Substitutions in an antibody Fv modelled against YtrA

The target is the HTH-type transcriptional repressor YtrA from Micromonospora.

Target sequence: MPRKPVYEQVVDDVTASIRSGTLKPGDKLPTIAELARQYSSSDNPIKRALWILDERGWIEVHQGKGSYVAPEPPA

Starting Fv, numbered sequentially along each chain: VH: QVQLVQSGAEVKKPGASVKVSCKAFGYTSTNYVAHWVRQAPGQGLEWVGWINMNNGSTRYAQKFQGRVTMTRDTSISTAYMELSRLRSDDTAVYYCARRLLTSDGRYFDYWGQGTMVTVSS VL: DIQMTQSPSSVSASVGDRVTIACQASQSIDDLLNWYQQRPGKAPQLLIYKASTLESGVPSRFSGSGSGTDFTLTINSLQPEDFATYYCQQVLSRPLTFGGGTKLEIK

Predicted complex (target, then binder):
């Protein structure tokens, strides 16, 4: 199996954490810099992942304030 | 063959509102994002915002925040953009464009024909 | 906001020529760069995405290259139907931004 791109890993991990209840509605996600360190990545794959999570309704990205689990995330 | 068909040209006075529609033909899924992009006469392209056709979420460029509202009616595969408190510098062709919800595809594969909105006194 | 700078703003060339259009981002956007063609009076059409991937149905005389901040669109063996304005677009972050365009005129 080829390794998943970092942005896919982040999307899958955050989605799984929300589904499991480890991340709850309203919880703040780590910053872009913190996620980049966690995944041994530059910032851009993290930004890509957060955009995907935001547009799919898992999180809400508030520029300058951070990213939060959506009030009603997908099932 | 997917086709996006937009509503007809509009002439408005300053201070009015305009609502432009964009109907998708040949694709019934809501698994895409409808983007709105405008082009003033003789000028380049400017992103206005997007609406997720699946869940209805919206994101707007900051300069339009508070004046633009994007909605959709999934039963007729149609996206709408309403721009209020129109000014003469809102005169432009307004395009809708489709972006499929894929992790890798960040491009507009189909565009509507454009809707000319003219704001003049 | 990420600024996209295209050069030249216009170019005049003959059928059969090779034309190169440049696009520069104000910060790294990796390969998240698209190219669109807009013929007079028409909506833009996708040519290239992810800096270098040709969209289905686009003639092979079009090619894209670059990553990071510097990108080029090349048209080999220019044809009369290539008379249009070309725009680059960054898709890393909101607001999505386009270059100012390059108008290609056929001599």
């Amino acid at each position: 199996m080829p390794r998943k791109p970092v942005y896919e890993q982040v999307v899958d991990d955050v989605t799984a954490s929300i589904r499991s209840g480890t991340l709850k509605p309203g919880d703040k996600l780590p910053t872009i810099a913190e996620l980049a360190r966690q995944y041994s990545s530059s910032d851009n794959p993290i930004k890509r992942a957060l955009w995907i999570l935001d547009e799919r309704g898992w999180i809400e990205v508030h520029q300058g304030k951070g990213s939060y689990v959506a009030p009603e995330p997908p099932a | 063959q997917v086709q996006l068909v937009q509503s007809g040209a509009e002439v408005k006075k300053p201070g009015a509102s305009v609502k432009v529609s964009c109907k998708a033909f040949g694709y019934t899924s809501t698994n895409y994002v409808a983007h709105w992009v405008r082009q003033a006469p003789g000028q380049g392209l400017e992103w206005v915002g997007w609406i997720n056709m699946n869940n209805g979420s919206t994101r707007y460029a900051q300069k339009f925040q508070g004046r633009v509202t994007m909605t959709r009616d999934t039963s007729i595969s149609t996206a709408y953009m309403e721009l209020s408190r129109l000014r003469s510098d809102d005169t432009a062709v307004y395009y809708c464009a489709r972006r499929l919800l894929t992790s890798d595809g960040r491009y507009f594969d189909y565009w509507g024909q454009g809707t000319m909105v003219t704001v003049s006194s | 906001d990420i600024q996209m700078t295209q050069s030249p703003s216009s170019v005049s060339a003959s059928v059969g020529d090779r034309v190169t259009i440049a696009c520069q981002a104000s910060q790294s956007i990796d390969d998240l760069l698209n190219w669109y063609q807009q013929r007079p009076g028409k909506a833009p059409q996708l040519l290239i995405y992810k800096a270098s991937t040709l969209e289905s149905g686009v003639p092979s005389r079009f090619s894209g290259s670059g990553s990071g901040t510097d990108f080029t669109l090349t048209i080999n063996s220019l044809q009369p139907e290539d008379f249009a304005t070309y725009y680059c677009q960054q898709v890393l972050s909101r607001p999505l931004t386009f270059g100012g365009g390059t108008k290609l005129e056929i001599k």

None of these antibodies has been made or assayed, and all structures and binding effects are computed predictions.

Step 1. Light R94E reverses the charge of a CDR-L3 arginine that forms a salt bridge with target Asp54. Relative to the starting design, the substitution makes the Fv a better predicted binder, and the variant becomes the template for the next step. Light Glu94 only grazes target Gln63. However, heavy Arg106 leaves the like-charged target Arg48 and pairs with target Glu55, and light Leu92 gains a backbone hydrogen bond to target Trp51. The benefit may come from this rearrangement more than from the glutamate's own contacts.

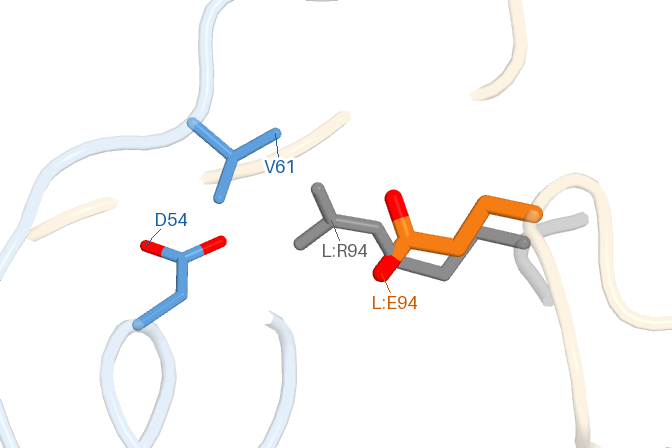
Light R94E, with the old side chain in gray, the new one in orange, and target Asp54 and Val61 in blue. Dashes in these pictures mark polar contacts in a single prediction; a bond that most other predictions lack is treated as absent in the text.

Step 2. Heavy G105D adds an acidic side chain at a CDR-H3 glycine that has no stable contact with the target. The variant should bind much more tightly than the template, and it is carried forward. Heavy Asp105 forms a salt bridge with target Arg48, while target Arg56 gains a salt bridge from heavy Asp104 and a backbone hydrogen bond from heavy Ser103. Giving each of these arginines its own carboxylate probably outweighs the loss of some contacts with target Trp51.

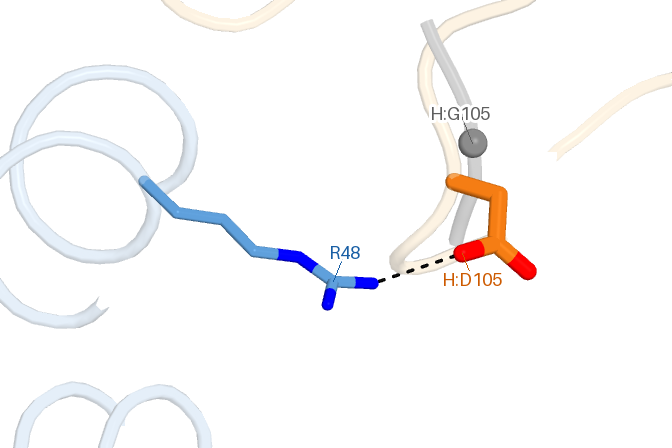
Heavy G105D with target Arg48.

Step 3. Light P95T replaces a CDR-L3 proline that makes no lasting contact with YtrA. When it is introduced, predicted binding holds steady, and the template is kept. Light Thr95 does not engage the target either, which may explain the tolerance.

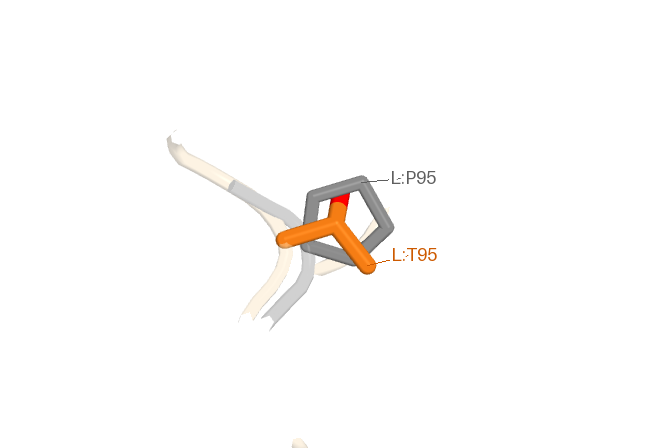
Light P95T, with no target residue near enough to be shown.

Step 4. Heavy R99Q removes the charge of a CDR-H3 arginine that lies against target Glu55 and forms a salt bridge with it. The substitution makes the Fv a poorer predicted binder than the template, which stays as it is. Heavy Gln99 hydrogen-bonds to Glu55 instead, and heavy Arg106 stops packing against that glutamate. In this setting, a shorter, neutral side chain appears not to make up for the lost charge pairing and packing.

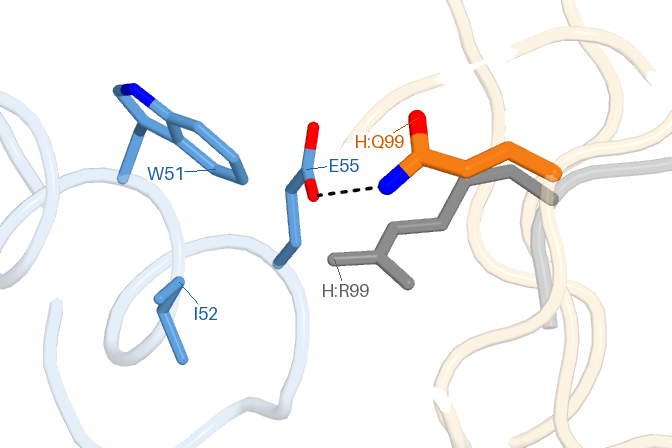
Heavy R99Q with target Trp51, Ile52 and Glu55.

Step 5. Light D30L places a hydrophobic residue in CDR-L1, where the aspartate rests against target Asn44 and hydrogen-bonds to it. The variant is expected to bind less tightly than the template and is set aside. Light Leu30 touches target Asn44 and Pro45, but its side chain cannot form the hydrogen bond, which is the likely cost.

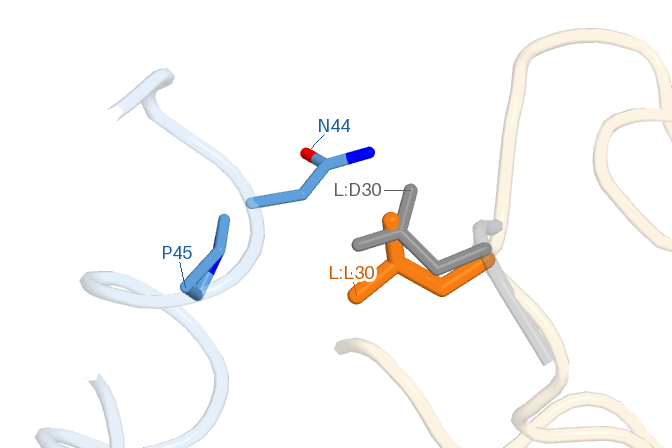
Light D30L with target Asn44 and Pro45.

Step 6. Light D30Q exchanges the same partner of target Asn44 for a longer, neutral amide. With this substitution, modelled binding declines sharply, so light Asp30 stays. Like leucine, the glutamine lies against target Asn44 and Pro45 without the hydrogen bond, and heavy Arg99 also loses its packing against target Glu55. Polarity alone thus seems insufficient here, and the length or charge of aspartate probably matters.

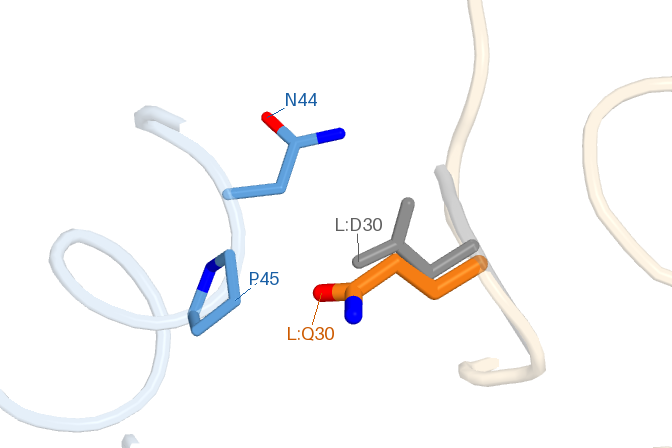
Light D30Q with target Asn44 and Pro45.

Step 7. Light L92S puts a small polar residue in place of a CDR-L3 leucine that sits against target Asn44. Relative to the template, the result is a far poorer predicted binder, and it is dropped. Light Ser92 makes a backbone hydrogen bond to target Trp51 but no longer covers Asn44, and light Asp30 loses its hold on that asparagine too. The leucine may therefore support the neighboring polar contact as well as making its own.

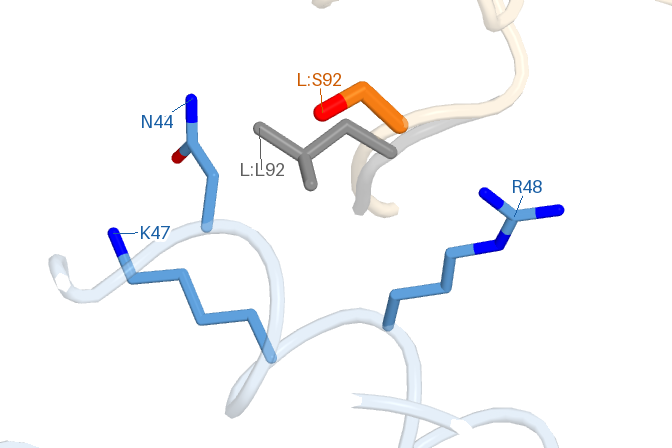
Light L92S with target Asn44, Lys47 and Arg48.

Step 8. Light L92Y replaces the same leucine beside target Asn44 with a large aromatic residue. The variant should bind far less tightly than the template, and light Leu92 is retained. No reliable bound arrangement emerges, so the tyrosine's contacts cannot be described. The poor showing of both serine and tyrosine suggests a preference for a medium-sized aliphatic side chain.

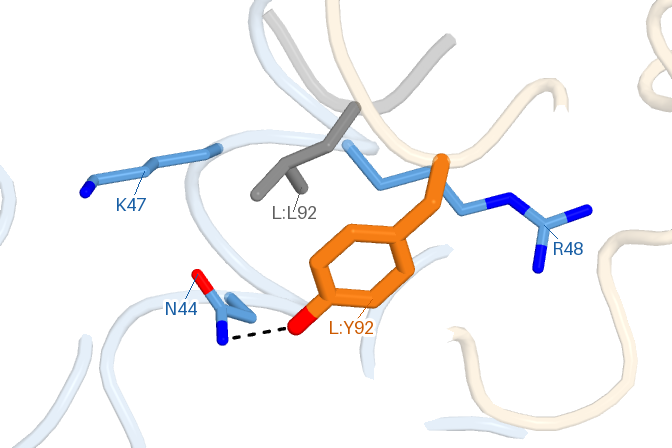
Light L92Y with target Asn44, Lys47 and Arg48.

Step 9. Light S93L enlarges a CDR-L3 serine that only brushes target Trp51. When it enters the template, computed binding stays about level, and the substitution is not adopted. Light Leu93 settles against target Lys47, but contact with a flexible, charged side chain may offer a leucine little.

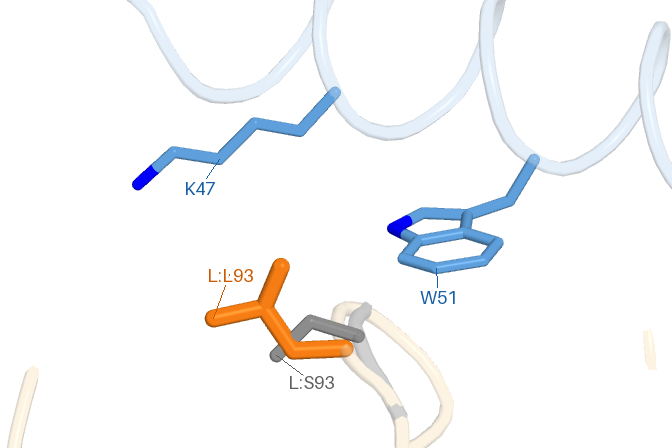
Light S93L with target Lys47 and Trp51.

Step 10. Heavy L101I shifts the branch point of a CDR-H3 residue that packs against target Glu55 and Arg56 and makes a backbone hydrogen bond to the latter. The substitution yields a binder predicted to be about equivalent to the template, which keeps its leucine. Heavy Ile101 preserves all these interactions, so either aliphatic shape seems to serve, despite some exchange of contacts elsewhere.

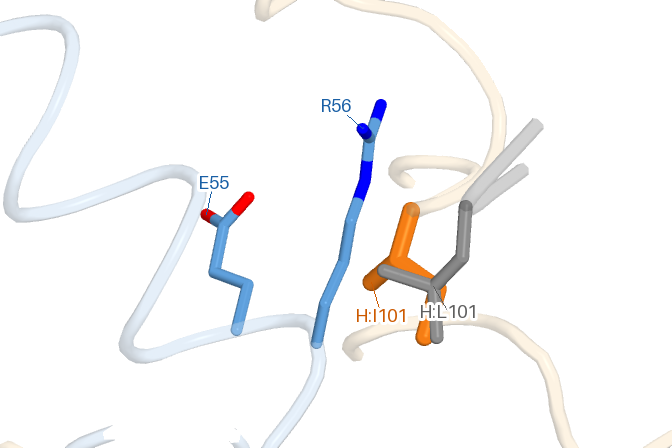
Heavy L101I with target Glu55 and Arg56.

Step 11. Heavy V33L/R99Q is combined with light E94R. In the template, heavy Val33 in CDR-H1 scarcely reaches target Glu55, and heavy Arg99 packs and pairs with that glutamate. Light Glu94 lies against target Trp51, close to the like charge of Glu55. The combined variant is expected to bind more tightly, and it becomes the template. Heavy Leu33 now packs against Glu55 while heavy Gln99 hydrogen-bonds to it. Light Arg94 keeps the Trp51 contact and restores the salt bridge with target Asp54. The leucine may supply packing that glutamine lacks, but this step alone cannot apportion the gain, which comes with a substitution that is unfavorable by itself in step 4.

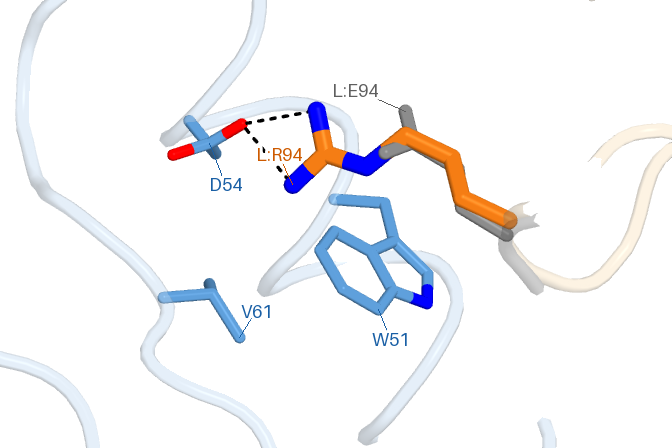
Light E94R with target Trp51, Asp54 and Val61.

Step 12. Heavy R59K conserves the charge of a CDR-H2 arginine that forms a salt bridge with target Asp54. When lysine is introduced, predicted binding declines, and the arginine stays. Heavy Lys59 still pairs with Asp54, so the contacts do not explain the difference. Arginine's broader guanidinium group may simply offer better hydrogen-bonding geometry.

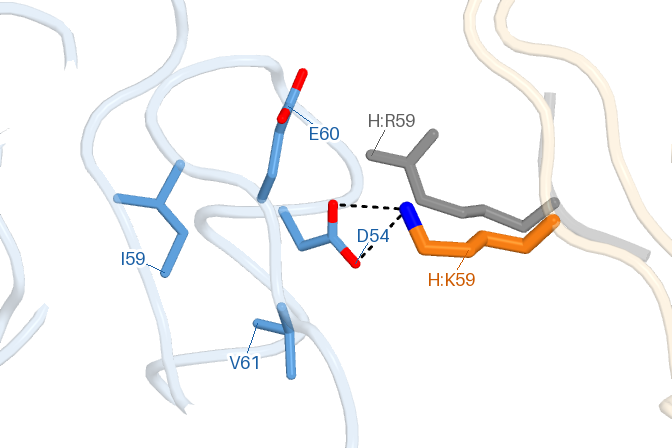
Heavy R59K with target Asp54, Ile59, Glu60 and Val61.

Step 13. Heavy S103D is combined with light S93F/R94G. Beforehand, heavy Ser103 makes a backbone hydrogen bond to target Arg56, both light residues lie against target Trp51, and light Arg94 pairs with target Asp54. Together the substitutions make the Fv a poorer predicted binder than the template, and none is kept. Light Phe93 contacts target Lys47 and Trp51, but heavy Asp103 hardly reaches Arg56, and light Gly94 retains only a glancing contact with Trp51. The missing salt bridge and hydrogen bond are both plausible causes, and their effects cannot be separated.

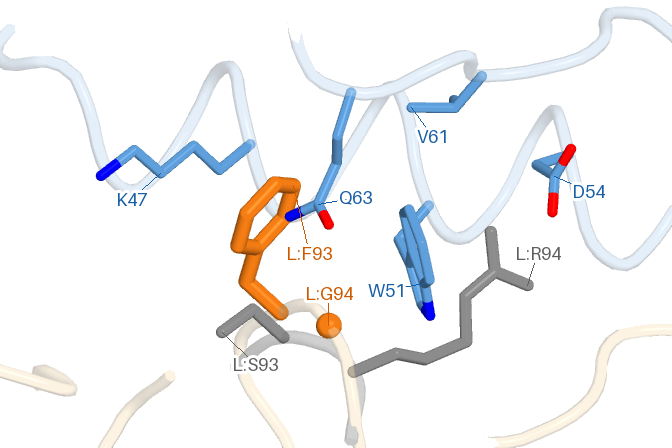
Light S93F/R94G with target Lys47, Trp51, Asp54, Val61 and Gln63.

Step 14. Light Q27D puts a negative charge in CDR-L1, where the glutamine is in marginal contact with target Lys47. The variant should bind about as well as the template, which is unchanged. Light Asp27 forms no persistent contact, perhaps because it is too short to reach the lysine.

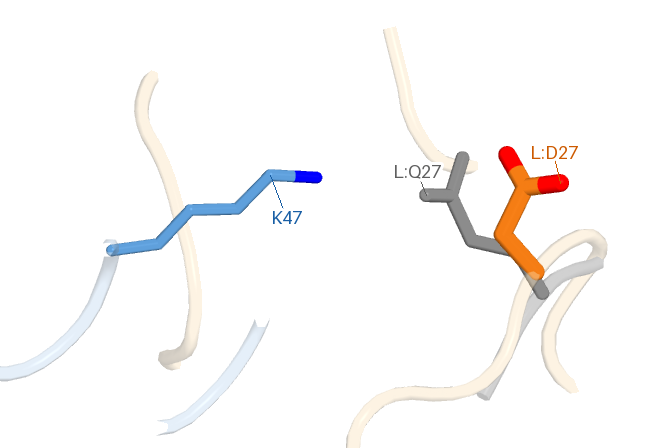
Light Q27D with target Lys47.

Step 15. Light S93G removes a serine side chain that, in the current template, rests against target Trp51. With glycine in place, modelled binding holds steady, and the serine is retained. Light Gly93 has no stable contact with the target, which suggests that the serine's packing contributes little.

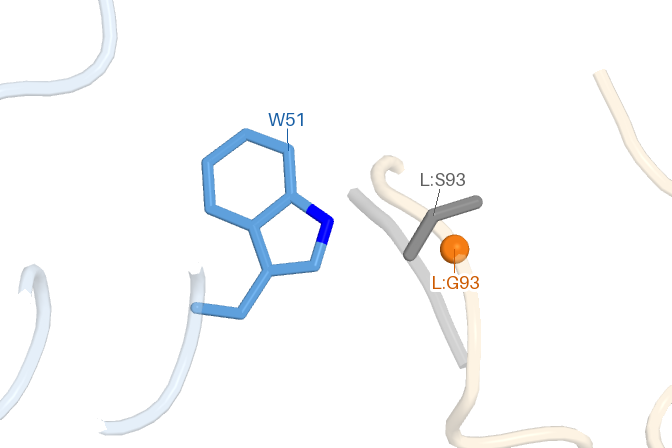
Light S93G with target Trp51.

Step 16. Light R94E again reverses the charge of the arginine, which now packs against target Trp51 as well as pairing with target Asp54. Relative to the template, the substitution makes the Fv a poorer predicted binder, and light Arg94 stays. The glutamate loses both interactions and sits near the like-charged target Glu55, although light Leu92 gains a backbone hydrogen bond to Trp51. The contrast with step 1 probably reflects the surroundings. There the substitution comes with a new salt bridge between heavy Arg106 and Glu55, whereas here that bridge already exists, leaving little to offset the losses.

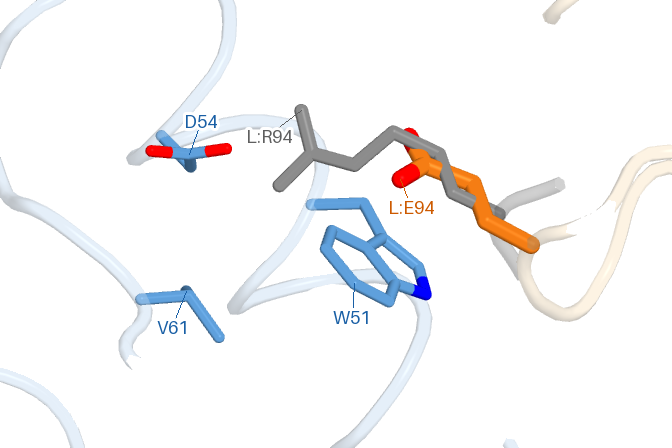
Light R94E with target Trp51, Asp54 and Val61.

The best design of the series is the template from step 11, which differs from the start by heavy V33L/R99Q/G105D. It is predicted to bind far better than the starting Fv, and its interface is modelled with confidence.

Final Fv: VH: QVQLVQSGAEVKKPGASVKVSCKAFGYTSTNYLAHWVRQAPGQGLEWVGWINMNNGSTRYAQKFQGRVTMTRDTSISTAYMELSRLRSDDTAVYYCARQLLTSDDRYFDYWGQGTMVTVSS VL: DIQMTQSPSSVSASVGDRVTIACQASQSIDDLLNWYQQRPGKAPQLLIYKASTLESGVPSRFSGSGSGTDFTLTINSLQPEDFATYYCQQVLSRPLTFGGGTKLEIK

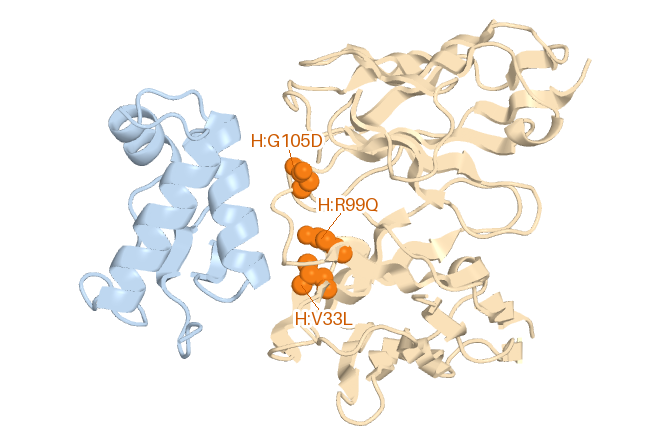
The final complex, with YtrA in pale blue, the Fv in pale orange, and the side chains that differ from the start as orange spheres.

The predictions favor a binder that matches the alternating charges of a mostly helical site. Acidic residues at heavy 104 and 105 meet target Arg56 and Arg48, and adding heavy Asp105 gives the largest predicted gain. Target Asp54 takes heavy Arg59, where lysine does less well, and light Arg94, which is preferred to glutamate in the final setting though not in the starting one. Target Glu55 pairs with heavy Arg106, is packed by heavy Leu33, Trp50 and Leu101, and hydrogen-bonds with heavy Asn52 and Gln99. At target Asn44, the models favor a short carboxylate at light 30 beside a leucine at light 92.

The predictions argue against leucine or glutamine at light 30, serine or tyrosine at light 92, and heavy R99Q made by itself. Light 27, 93 and 95 tolerate the single substitutions tried without benefiting from them, and heavy 101 accepts either leucine or isoleucine.